Editing a nanobody against a methyl-accepting chemotaxis protein

The target was a methyl-accepting chemotaxis protein, possibly just one domain of it. The site lay near the end of its chain, along a strand that began with hydrophobic residues and ran into a polar loop. All structures and outcomes described here were computed, and none was measured in an assay.

Target sequence: MASISRVKERAEEQSSAMSDDQQSAIRMLANDLHRLNQSVMKAVDAGVSVELVRSARHHSEGNWGDLMIPVIVTQSR

Starting nanobody sequence: QVQLQESGGGLVQPGGSLRLSCAASGSVTGILELGWYRQTPGNQRELVATIDSDGRKNYADSLKGRFTISRENAENTVYLQMNSLKPEDTAIYYCKYLLRYTDDVRNAYWGQGTQVTVSS

Structure prediction before any mutation:
């Protein structure tokens, strides 16, 4: 009768195998994204249309990540 | 500020040709890419063709070599030559100028659009 609890516990242990450096980098990324989103909202509130587009992809030892660049958008209509 | 004006649209019969022009007014520096896009009601604006600052051209696969983008080297004008037009090419055609604002920011300017209608 202990099977479900043990399976869940083992899955959680496996899913938390990330190193402290990996966890810290992911946390920093989340914080920076939040700040970026706030900046985008402020730009829109100031009357500027902004698209974030992928400008490049960073690669290192089999891992990758998208790098973004803002494009200020102006419509004439 | 850059203002763009498309011209050359209109009504044409299937199999016909049109040449679209897009002229820029204002200060135009740092051009990274010029392009043509089109849009039908209820749909997203779709890529037709681009030409970058090196003169490299890119076309949507669906055009099958019927359209040609070109640029005047000494002018702020981009063209779209459209041959063998089909009813499916009916749309509003927009030009786009992509300019360098800073190393890390770009400006995209869109024209007002010109209607192309292909019908018998």
């Amino acid at each position: 009768m202990a099977s479900i609890s043990r399976v869940k516990e083992r899955a959680e242990e496996q899913s938390s195998a990330m190193s402290d450096d990996q966890q810290s980098a992911i946390r920093m990324l989340a914080n920076d994204l939040h700040r970026l989103n706030q900046s985008v909202m402020k730009a829109v509130d100031a009357g500027v249309s902004v698209e974030l587009v992928r400008s490049a992809r960073h690669h290192s030892e089999g891992n990758w990540g998208d790098l973004m660049i803002p494009v200020i958008v102006t419509q004439s209509r | 500020q850059v203002q763009l004006q498309e011209s050359g649209g209109g009504l044409v019969q299937p199999g016909g040709s049109l040449r679209l022009s897009c002229a820029a007014s204002g200060s135009v520096t740092g051009i990274l890419e010029l392009g043509w896009y089109r849009q039908t009601p209820g749909n997203q604006r779709e890529l037709v063709a681009t030409i970058d600052s090196d003169g490299r051209k890119n076309y949507a696969d669906s055009l099958k070599g019927r359209f040609t983008i070109s640029r005047e080297n000494a002018e702020n004008t981009v063209y779209l030559q459209m041959n063998s037009l089909k009813p499916e090419d009916t749309a509003i055609y927009y030009c786009k100028y992509l300019l360098r604002y800073t190393d890390d920011v770009r400006n995209a300017y869109w024209g007002q659009g010109t209607q192309v209608t292909v019908s018998s």

Numbering runs sequentially along each chain and follows no antibody scheme. The target's strand comprised I69, P70, V71, I72, V73, T74 and Q75, followed by S76 and R77 in the loop. The binder laid its CDR3 alongside, with R106, A108 and framework residue W110 hydrogen bonding backbone to backbone with the target, much as strands pair in a sheet. Each variant was compared with the parent sequence, meaning the best design up to that point.

The variant D103R+V105T was expected to hurt binding. In the binder's CDR3, D103 had only grazed target I69, while V105 had rested against P70 and I72. The variant could not be placed reliably on the target. Threonine may have been too polar for that hydrophobic surface, but the charge reversal at 103 could also have contributed.

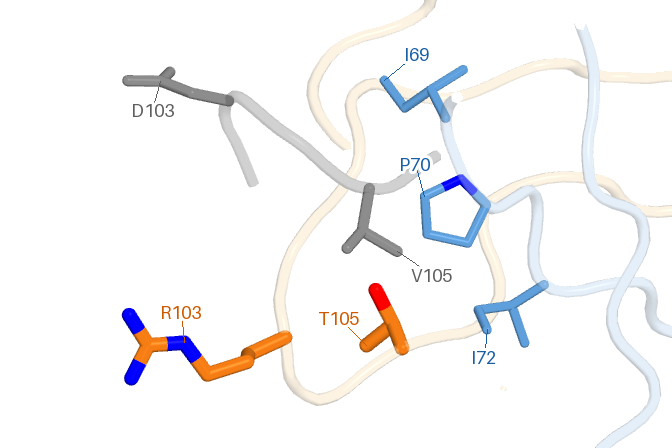
D103R+V105T laid onto the earlier pose near target I69, P70 and I72, with old side chains gray, new ones orange and target residues blue. Here and below, any dashes link polar atoms that lie close in one sampled model; some don't hold up in repeat predictions, and the text doesn't count them.

For L98I+Y109L, both in CDR3, the predicted effect was positive. Binder L98 had brushed target V71, whereas I98 made no lasting contact. L109 lay against target T74 as the tyrosine had, and binder N107 gained a hydrogen bond to T74. The smaller leucine may have let the chains settle together, although neither edit was tested alone. Both entered the parent sequence.

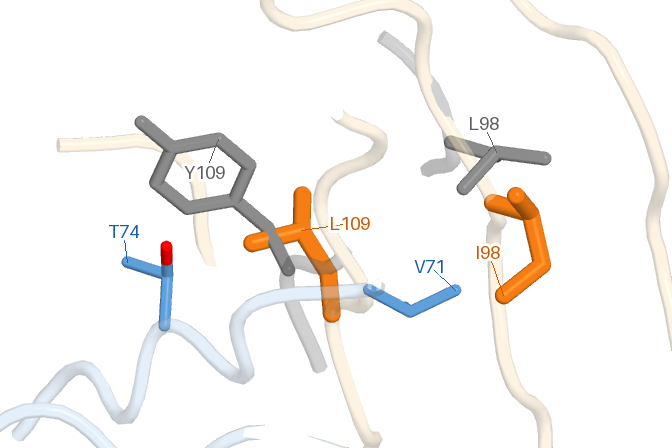
L98I+Y109L with target V71 and T74.

R106L was expected to help, and it too was carried forward. Like the arginine, this CDR3 leucine leaned on target I69 and V71 and formed backbone hydrogen bonds with P70 and I72. Since the contacts were unchanged, the likely explanation was chemical: leucine could cover the hydrophobic patch without bringing along a charge that prefers water.

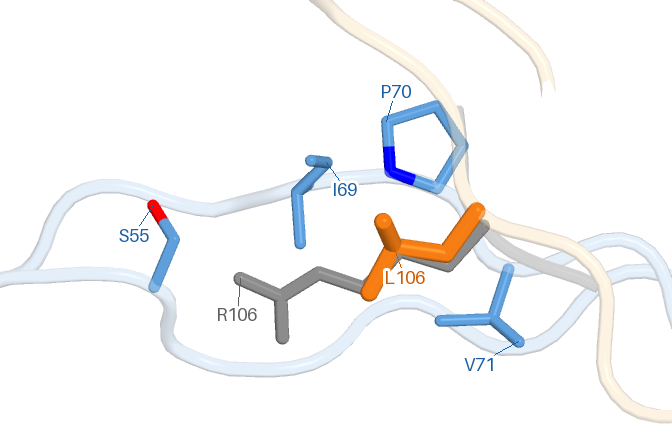
R106L with target S55, I69, P70 and V71.

N107H also had a positive predicted effect. The CDR3 asparagine had touched target V71, I72 and T74 only lightly in the parent sequence, but histidine pressed against I72 and hydrogen bonded to T74. Its flat ring with polar nitrogens seemed suited to this mixed pair. Farther along, binder L109 reached Q75 and S76 and framework L4 met S76, although W110 lost a backbone hydrogen bond to S76. The parent sequence now carried L98I+R106L+N107H+Y109L.

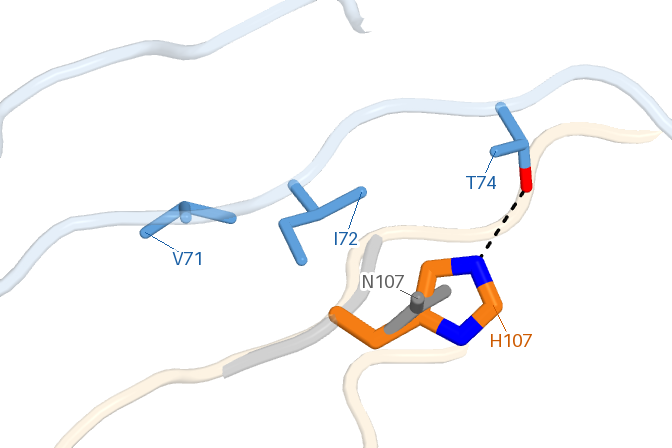
N107H with target V71, I72 and T74.

L106Y was expected to hurt badly. Leucine had covered target I69 and V71 in the middle of the backbone pairing, and with tyrosine no dependable binding arrangement emerged. A broad, rigid ring may have been hard to accommodate where the two chains ran so close.

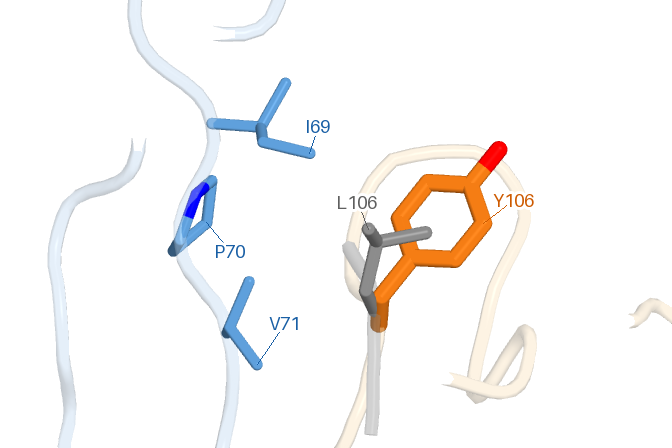
L106Y with target I69, P70 and V71.

The predicted effect of Y101F+A108P was strongly negative. In CDR3, Y101 had lain against target I72, and A108 had made backbone hydrogen bonds with I72 and T74. The modelled complex became uncertain. Proline lacks the backbone hydrogen needed to donate such a bond, making it a plausible cause, though the loss of the tyrosine hydroxyl was not tested separately.

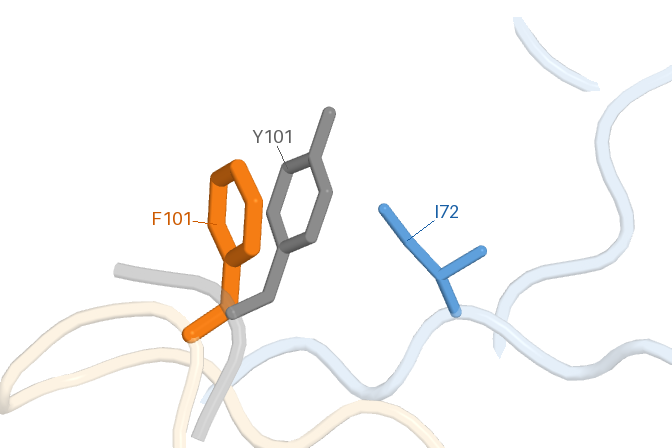
Y101F laid onto the earlier pose beside target I72.

D103G was expected to hurt. Neither the aspartate in the parent sequence nor the glycine held a steady contact with the target, so the contacts did not explain the result. Glycine may have loosened the CDR3 loop.

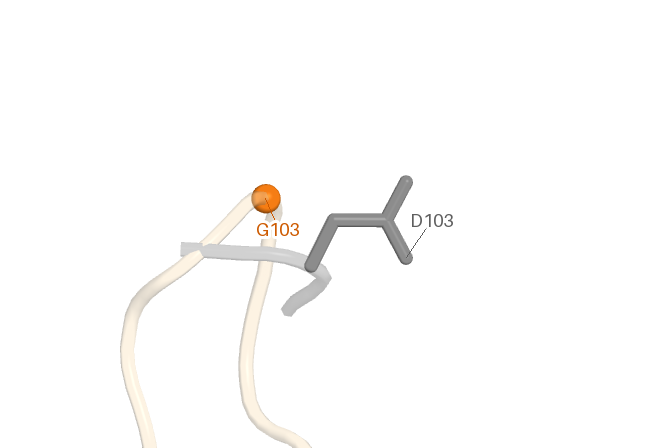
D103G, with no target residue close enough to be drawn.

With L106F+A108S came a large negative predicted effect. Both binder positions had been paired with the target's backbone, and the variant found no convincing position on the strand. Phenylalanine echoed the earlier trouble with a ring at 106, but serine placed a polar group in the paired stretch and could have shared the blame.

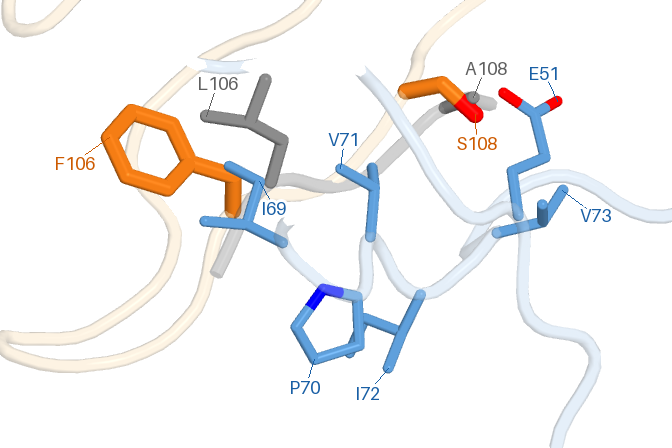
L106F+A108S with target E51 and I69 through V73.

H107L+L109Y was expected to hurt considerably. Binder L107 still touched target I72, but its side chain could not hydrogen bond to T74. Y109 kept the contact with T74 and gave up Q75 and S76. Binder L4, Y101 and V105 also lost contact with S76, I72 and P70, respectively. A new backbone hydrogen bond from A108 to T74 apparently did not make up for these losses, which could not be assigned to either edit alone.

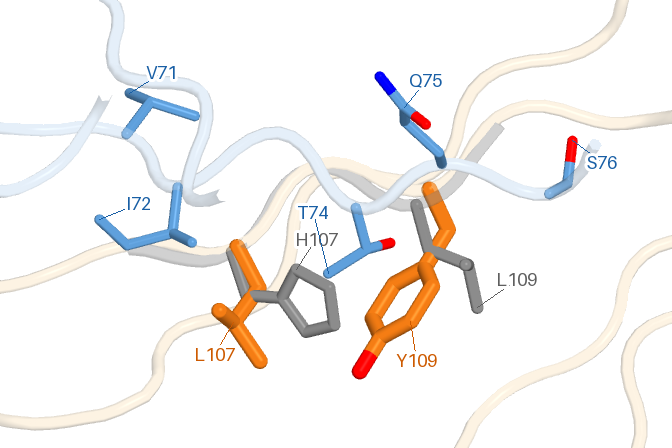
H107L+L109Y with target V71, I72, T74, Q75 and S76.

V105G had a sharply negative predicted effect. The binder's valine had sat against target P70 and I72, and without it the model offered no trustworthy complex. Glycine removed both a hydrophobic side chain and valine's preference for an extended backbone, and either loss could have mattered.

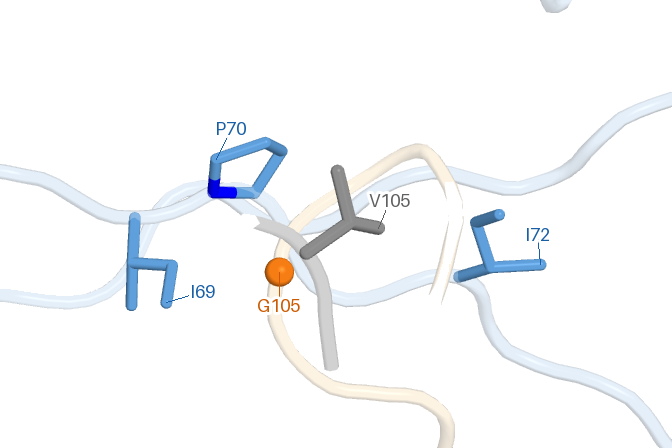
V105G laid onto the earlier pose near target I69, P70 and I72.

The combination V105T+H107Y was expected to hurt a great deal. Both original binder residues had touched target I72, with V105 also meeting P70 and H107 bonding to T74. The variant's placement was unreliable. Threonine added polarity, while tyrosine moved the hydrogen-bonding group farther out than histidine held it, and their effects could not be separated.

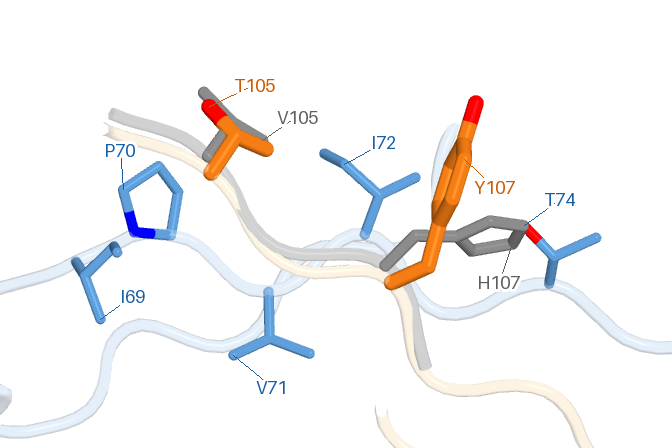
V105T+H107Y with target I69, P70, V71, I72 and T74.

For L106E, the predicted effect was strongly negative. Glutamate preserved the contacts with target I69 and V71 and the backbone bonds to P70 and I72. At the other end of the site, however, binder L109 let go of Q75 and S76, and L4 left S76. A charge on the hydrophobic patch was probably costly, consistent with the earlier gain from replacing arginine.

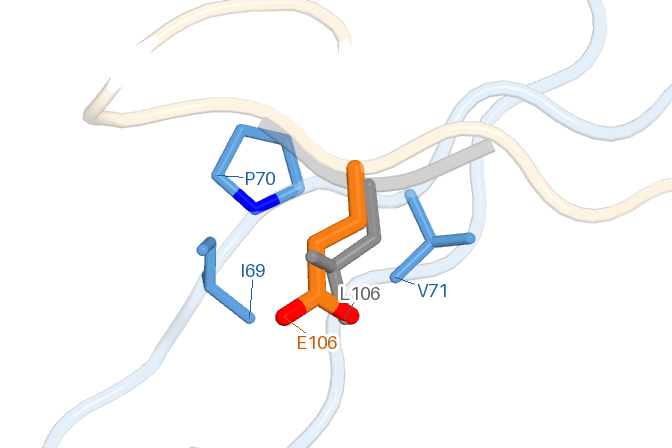
L106E with target I69, P70 and V71.

L106I+H107G was expected to do substantial harm. The binder's leucine had covered target I69 and V71, and its histidine had engaged I72 and T74. With both changed, no clear pose remained. Isoleucine branches closer to the backbone and glycine has no side chain, so this pair did not reveal whether isoleucine alone would have been tolerated.

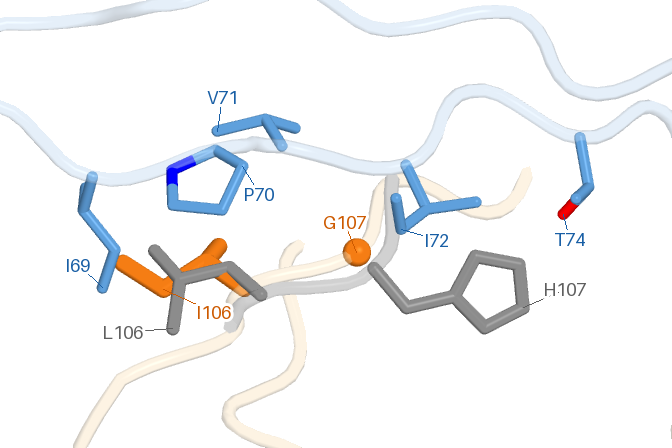
L106I+H107G with target I69, P70, V71, I72 and T74.

Y101L+L106V likewise had a large negative predicted effect. It shortened two binder side chains that had rested on target I72 and on I69 and V71, and the complex could no longer be modelled with confidence. Both replacements were hydrophobic, suggesting that reach and shape also mattered at one position or both.

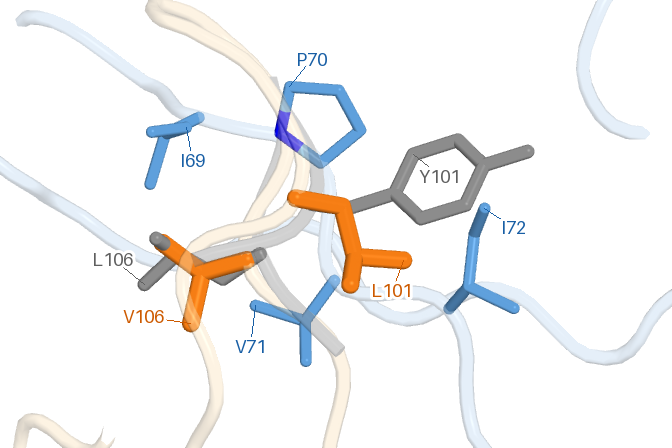
Y101L+L106V laid onto the earlier pose near target I69 through I72.

A108I+L109F was expected to hurt markedly. Binder I108 retained the backbone bonds to target I72 and T74 and added a contact with V71. Framework R45 gained a hydrogen bond to Q75, and W110 a backbone bond to S76. Yet F109 touched only T74, and L4 lost S76. As with L109Y, a ring at 109 came with poorer coverage of the far end of the site, although the bulk at 108 may also have been responsible.

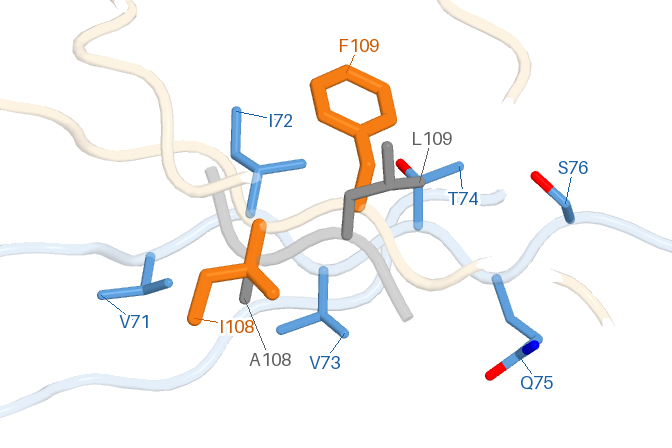
A108I+L109F with target V71 through S76.

The predicted effect of R100F+L109Q was heavily negative. In CDR3, R100 had just skimmed target I69, whereas L109 had stretched across T74, Q75 and S76. The variant had no well-defined position on the target. Glutamine may have packed less well than leucine even against these polar residues, or phenylalanine may have altered the loop.

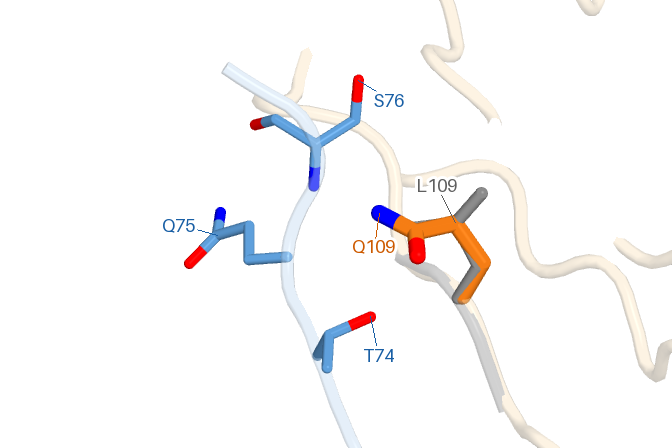
L109Q laid onto the earlier pose near target T74, Q75 and S76.

V105Y was expected to hurt severely. Tyrosine still met target P70 and I72, and binder W110 gained a backbone bond to S76. However, Y101 lost its contact with I72, H107 its hydrogen bond to T74, and L4 its contact with S76. The larger side chain seemed to keep its own place at its neighbours' expense.

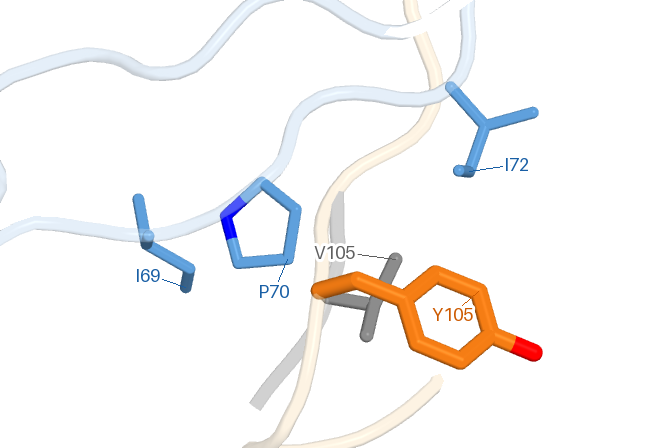
V105Y with target I69, P70 and I72.

V105F also produced a large negative predicted effect. The ring retained valine's contacts with target P70 and I72, while binder R45 bonded to Q75, A108 touched V73 and W110 bonded to S76. Against those gains, Y101 again lost I72, L4 lost S76 and L109 lost Q75. Because phenylalanine has no hydroxyl, bulk was the likelier problem with both rings.

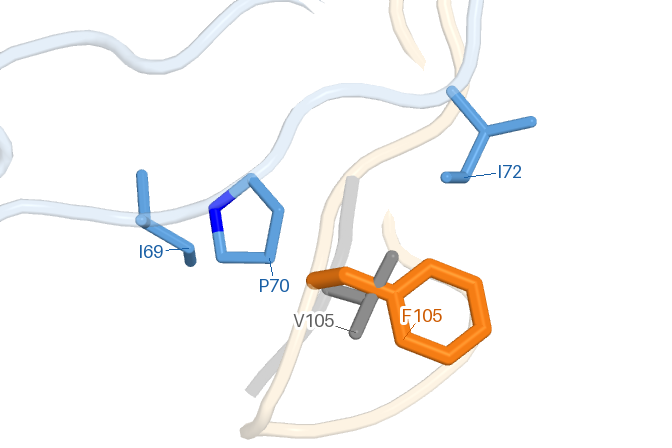
V105F with target I69, P70 and I72.

D104A was expected to make little difference, and the parent sequence was retained. Aspartate and alanine each barely reached target I69 and P70, suggesting that the charge at this CDR3 position contributed little to the interface.

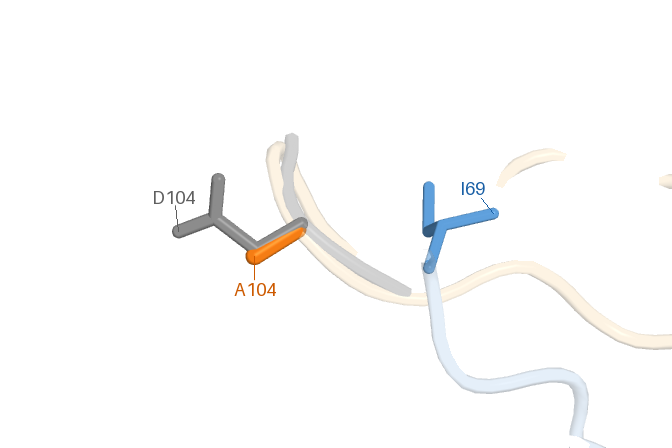
D104A with target I69.

The best design overall carried L98I+R106L+N107H+Y109L. Its predicted binding was far better than that of the starting nanobody, with moderate confidence in the modelled interface.

Final nanobody sequence: QVQLQESGGGLVQPGGSLRLSCAASGSVTGILELGWYRQTPGNQRELVATIDSDGRKNYADSLKGRFTISRENAENTVYLQMNSLKPEDTAIYYCKYILRYTDDVLHALWGQGTQVTVSS

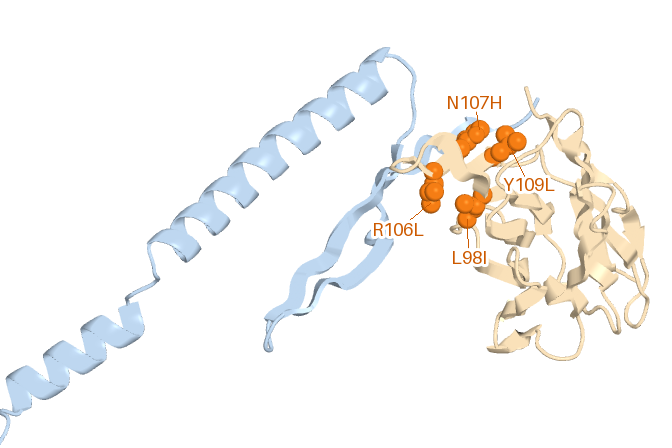
The whole final complex, with the target pale blue, the binder pale orange and side chains that differ from the start shown as orange spheres.

For this target, the predictions favored a binder that paired its backbone with the strand through L106, A108 and W110. Framework residues extended the interface in the final model: L4 met target S76, W110 bonded to S76 after all, G111 bonded to Q75, and Q112 lay against Q75, S76 and R77.

Along that backbone, the favored side chains were a compact hydrophobic valine at 105 for target P70 and I72, and an uncharged leucine at 106 for I69 and V71. Histidine at 107 could both rest on I72 and hydrogen bond to T74. Evidence from paired edits further supported tyrosine at 101 against I72, a small alanine at 108, and leucine at 109 spanning T74 to S76.

The predictions argued against glycine or aromatic rings at 105, a ring or a charge at 106, and glycine at 103. With less certainty, they disfavored proline at 108 and rings at 109. Position 104 tolerated alanine, but within the paired stretch, an added contact was a poor bargain when neighbouring residues lost theirs.